Substitutions in a nanobody against a Pseudoalteromonas DUF2835 protein

The starting design was a 119-residue nanobody, modelled against a patch of strands and loops on a DUF2835 domain-containing protein from Pseudoalteromonas. Residues are numbered sequentially along each chain, without an antibody numbering scheme.

Target sequence: MKQFLFYLDLNYEQCEQIYTGKVKSVQVTSQLGKKIRIPAHRFRSFITPSGIKEQFKLCLTENNRFISLEKLF

Starting design: QVQLVESGGGLVQAGGSLRLSCGASGTDFLLIIAGWYRQASGKQRELVASIDLNGNTNYADSVKGRFTISRDNAKNTVYLQMNSLKPEDTAVYYCKAVIYRSGRHYEYWGQGTQVTVSS

The target's last residue, F73, lay against the nanobody's I33, Y37, L47, S50, K96 and V98. From CDR2, D52 hydrogen-bonded to the target's Q31 and Q55, while CDR3 covered the target's L5, L32 and L72. All structures and changes in binding were computed predictions, and none was checked by experiment. Each round made one substitution in the incumbent, the best design up to that point, and was judged against it.

Round 1 tried G35V in CDR1, where the glycine only grazed the target's F73. The substitution was predicted to destabilize the complex severely. No reliable binding pose emerged, so there were no new contacts to inspect. Glycine has no side chain, and a branched valine may have taken space needed by the target's ring or by the nanobody itself.

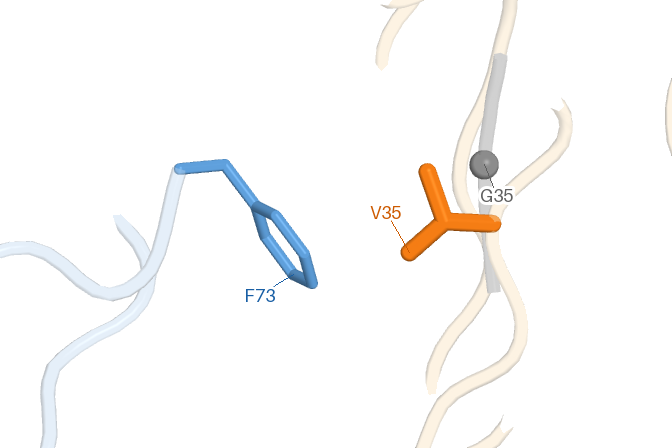
G35V beside target F73, with the old residue in gray, the new side chain in orange and the target in blue. In every panel, a dashed line is a polar contact in that particular model; the text goes by what most predictions agree on, which may be fewer bonds.

Round 2 made S50F in CDR2, replacing a serine that touched only F73 of the target. This variant came out ahead in the prediction and became the incumbent. The phenylalanine kept that contact and reached Y7 and Q55 on the target's strands. Nearby, the nanobody's N58 gained packing against target K53, while D52 stopped packing against target Q55 but kept its hydrogen bond. The broad ring probably covered surface that serine was too small to reach.

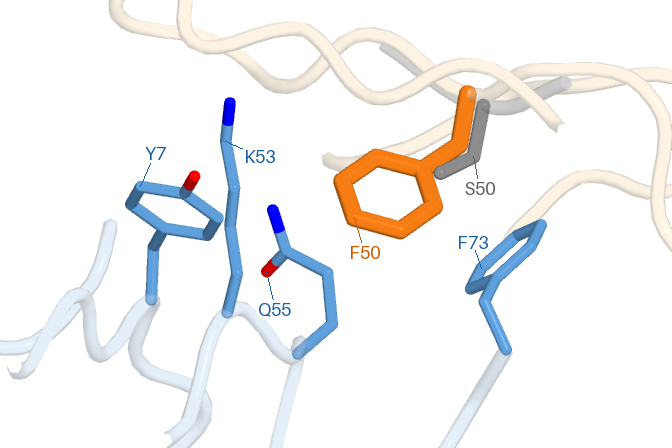
S50F with target residues Y7, K53, Q55 and F73.

Round 3 tested N58I in CDR2. The asparagine rested against the target's K53 and hydrogen-bonded to its backbone. The prediction put the variant behind. Isoleucine, whose side chain cannot make that bond, lay against the target's Y7, E54 and Q55 instead. Elsewhere, F50 lost target Y7, V98 lost target F73, and K96 lost its bond to the backbone of target L72. The asparagine may have helped hold the whole interface in register.

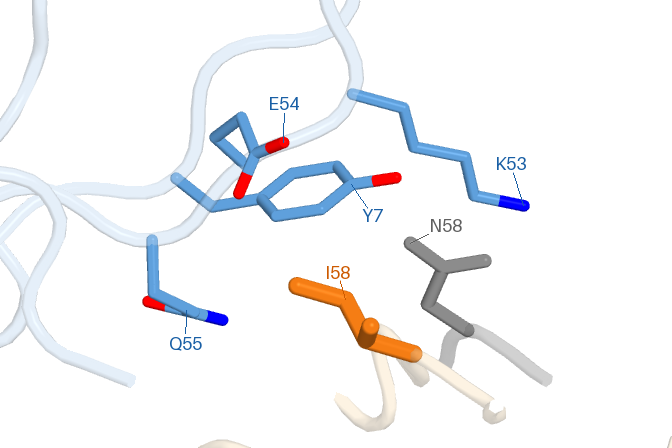
N58I with target residues Y7, K53, E54 and Q55.

In round 4, I33Q replaced a CDR1 isoleucine that sat against the target's Q55 and F73. A large destabilization was predicted, and the nanobody could not be placed on the target with confidence. A flexible, polar amide was probably a poor replacement for a compact hydrophobic group beside the target's ring.

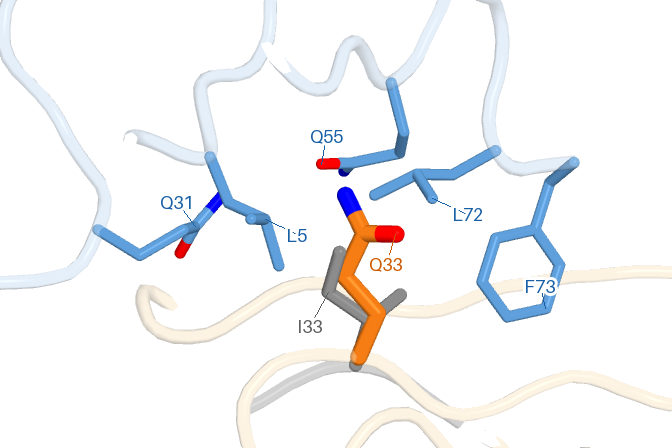
I33Q laid onto the earlier design's pose, with target L5, Q31, Q55, L72 and F73.

Round 5 introduced L53I at a CDR2 position that just brushed the target's Q31. The change was predicted to stabilize the complex and was carried forward with S50F. Isoleucine also made only marginal contact, but its neighbour N54 gained a hydrogen bond to target Q31. Moving the side chain's branch closer to the backbone may have settled the loop into a shape that allowed this bond.

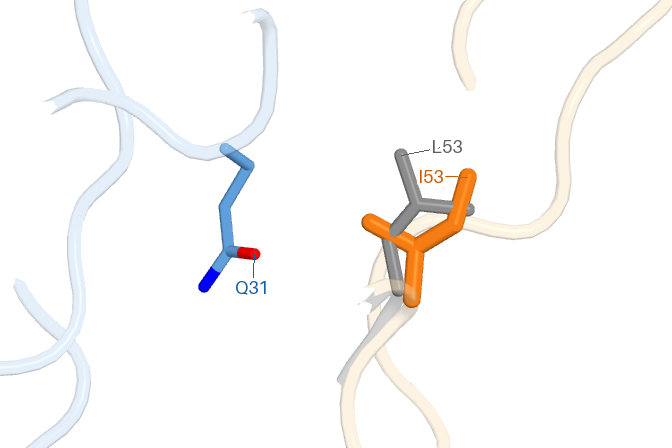
L53I beside target Q31.

Round 6 tried F50A, at the ring that spanned the target's Y7, Q55 and F73. It came out far behind in the prediction. Alanine reached only F73, and hydrogen bonds were lost from the nanobody's N54 to target Q31 and from N58 to the backbone of target K53. The ring seemed to support the seating of CDR2 as well as supplying its own contacts.

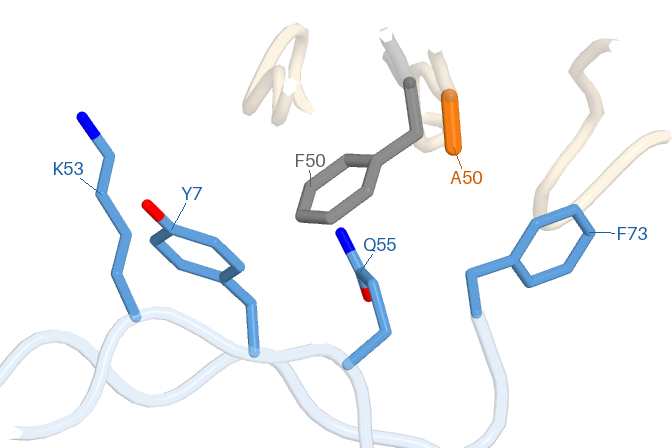
F50A with target residues Y7, K53, Q55 and F73.

Round 7 made D52N in CDR2, where the aspartate leaned on the target's Q31 and hydrogen-bonded to both Q31 and Q55. The substitution was predicted to destabilize the complex. Asparagine kept the packing and the bond to Q55 but lost the bond to Q31, although the nanobody's N58 gained packing and a hydrogen bond with target Y7. A carboxylate accepts hydrogen bonds through both oxygens, which probably suited the paired glutamines better than an amide did.

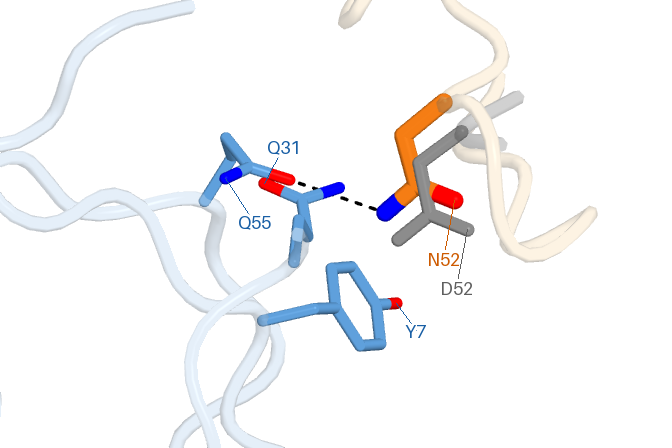
D52N with target residues Y7, Q31 and Q55.

In round 8, F50Y added a hydroxyl to the ring lying against the target's Y7, Q55 and F73. The two designs came out about level in the prediction, and phenylalanine stayed. Tyrosine held Q55 and F73 but no longer packed against Y7. This suggested that an aromatic ring here mattered more than that particular contact.

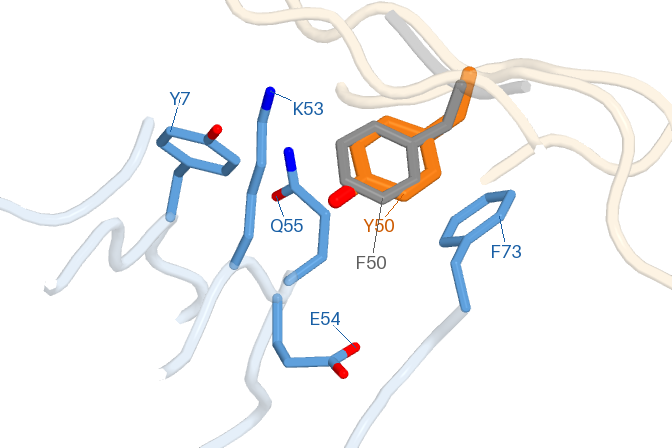
F50Y with target residues Y7, K53, E54, Q55 and F73.

Round 9 tested I33Y, at the CDR1 isoleucine touching the target's Q55 and F73. The variant fell far behind in the prediction and yielded no trustworthy pose. Tyrosine offers plenty of nonpolar surface, but it is longer than isoleucine and has a polar tip. Taken with glutamine, it pointed to a site that needed a compact hydrophobic shape.

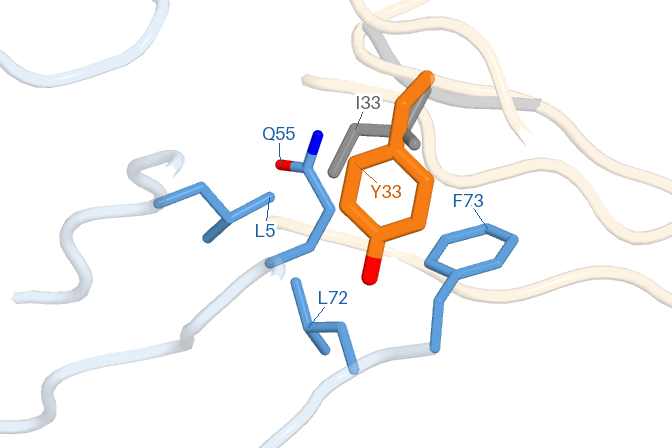
I33Y laid onto the earlier design's pose, with target L5, Q55, L72 and F73.

Round 10 repeated I33Q, again replacing the side chain against target Q55 and F73, this time with L53I present. It was predicted to destabilize the complex greatly, and once more no dependable pose was found. The change in CDR2 had apparently done nothing to relax the demands on position 33.

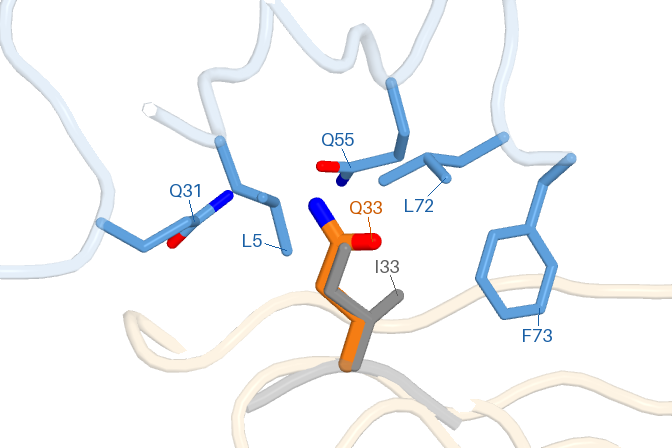
I33Q in the design carrying L53I, laid onto the earlier pose, with target L5, Q31, Q55, L72 and F73.

Round 11 moved to CDR3 with K96W. The lysine lay along the target's F73 and hydrogen-bonded to the backbone of L72. The prediction placed this variant far behind, with no convincing arrangement of the complex. Lysine combines a slender hydrocarbon stem with a charged hydrogen-bond donor, and a bulky, rigid indole probably could not fill both roles in the same space.

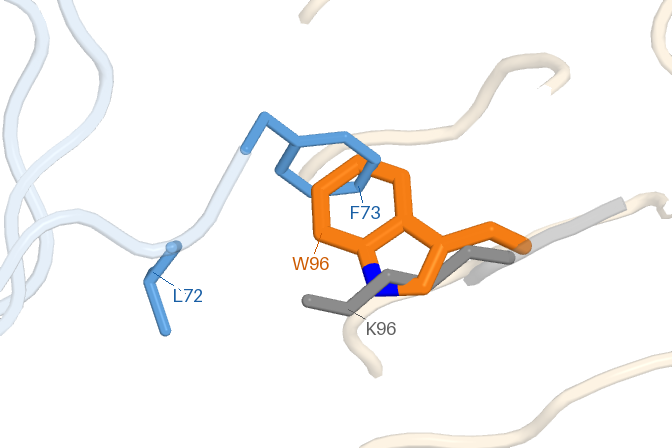
K96W laid onto the earlier design's pose, with target L72 and F73.

Round 12 tried N56F, at a CDR2 asparagine resting on the target's Y7. The complex was predicted to be much less stable. Phenylalanine still touched Y7, the nanobody's I32 reached target L32, and H105 gained packing and a backbone hydrogen bond with target Q3. However, F50 lost its contact with target Q55, D52 lost its bond to that residue, and N54 lost its bond to target Q31. The larger side chain may have shifted the nanobody, trading central interactions for less useful ones.

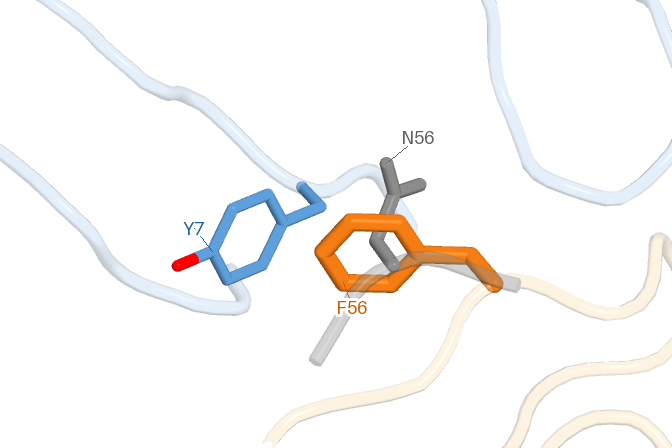
N56F beside target Y7.

In round 13, F50S put the original serine in place of the ring contacting target Y7, Q55 and F73. It came out behind in the prediction. Serine touched only F73, in keeping with round 2. The predicted cost was smaller than for alanine, perhaps because the neighbouring CDR2 hydrogen bonds survived.

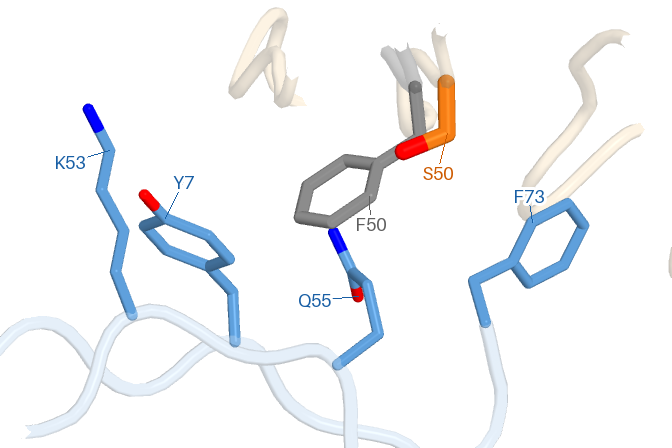
F50S with target residues Y7, K53, Q55 and F73.

Round 14 made F50I, exchanging the same ring over target Y7, Q55 and F73 for a branched aliphatic group. This was predicted to destabilize the complex strongly. Only the F73 contact remained at this position, and the nanobody's K96 lost its bond to the backbone of target L72. Hydrophobicity alone appeared insufficient without the reach and flat face of a ring.

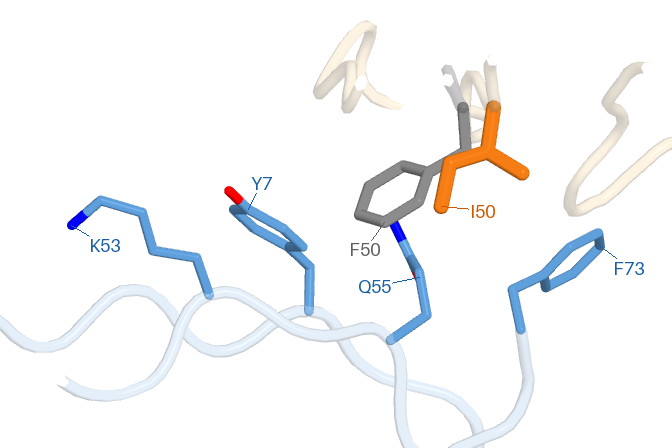
F50I with target residues Y7, K53, Q55 and F73.

Round 15 tested H105Y in CDR3, where the histidine touched the target's L5. The variant came out ahead in the prediction and became the incumbent, retaining S50F/L53I. Tyrosine kept L5 and also reached Q3 on the same target strand. Its larger ring probably covered that strand more fully.

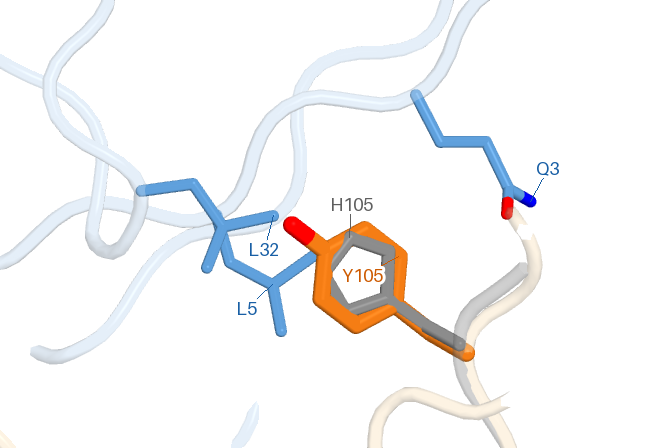
H105Y with target residues Q3, L5 and L32.

In round 16, Y105F removed the hydroxyl from the ring lying on target Q3 and L5. Predicted stability was essentially unchanged, so tyrosine was retained. Phenylalanine kept both contacts and added target L32, while the nanobody's N54 lost a bond to the backbone of target Q31. The ring seemed to do most of the work, though the gain and loss may also have offset each other.

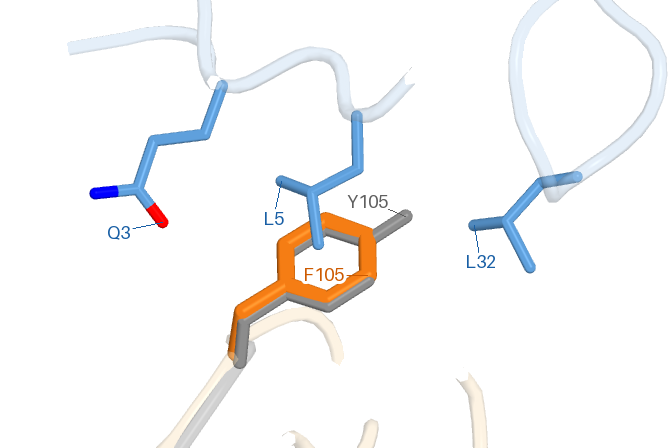
Y105F with target residues Q3, L5 and L32.

Round 17 introduced I53N, at the CDR2 isoleucine that scarcely touched the target's Q31. The prediction left it far behind. The new asparagine hydrogen-bonded to the backbone of Q31, while the nanobody's N54 lost its own bond to that backbone. As with the change from leucine, position 53 appeared to matter mainly through how it arranged the loop.

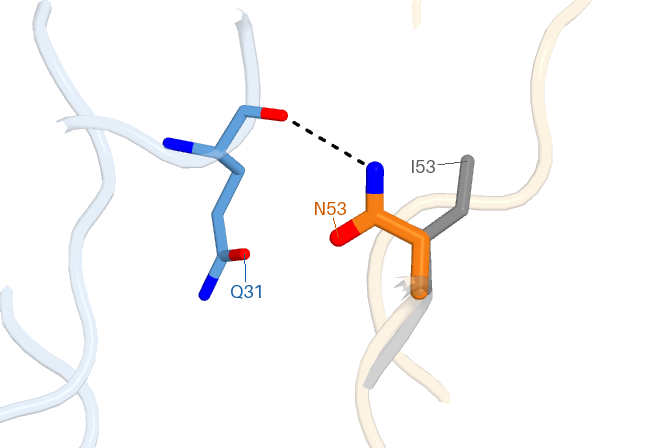
I53N beside target Q31.

The best design overall was the incumbent from round 15, carrying S50F/L53I/H105Y. It came out far ahead of the starting design in the prediction, and its interface was modelled with confidence.

Final design: QVQLVESGGGLVQAGGSLRLSCGASGTDFLLIIAGWYRQASGKQRELVAFIDINGNTNYADSVKGRFTISRDNAKNTVYLQMNSLKPEDTAVYYCKAVIYRSGRYYEYWGQGTQVTVSS

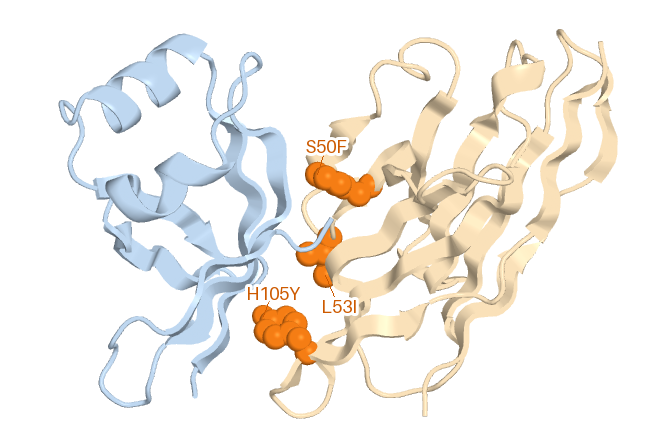
The whole final complex, with the target in pale blue, the nanobody in pale orange and the side chains of S50F/L53I/H105Y as orange spheres.

The predictions favored a binder that surrounded the target's F73 with closely fitting side chains. That meant a compact hydrophobic isoleucine at 33, glycine at 35, and a lysine at 96 able to bond to the backbone of target L72. The nanobody's Y37, L47 and V98 also lined this site but were never varied. Phenylalanine or tyrosine served best at 50, across target Q55 and F73, and at 105, over target Q3 and L5. In CDR2, the predictions favored hydrogen bonds from D52 and N54 to the target's glutamines and from N58 to the backbone of target K53, with isoleucine at 53 probably shaping the loop. They disfavored valine at 35, glutamine or tyrosine at 33, small or aliphatic residues at 50, and the bulky rings tried at 56 and 96. They also went against asparagine at 52 or 53 and isoleucine at 58, each of which brought new contacts at the cost of an existing CDR2 hydrogen bond.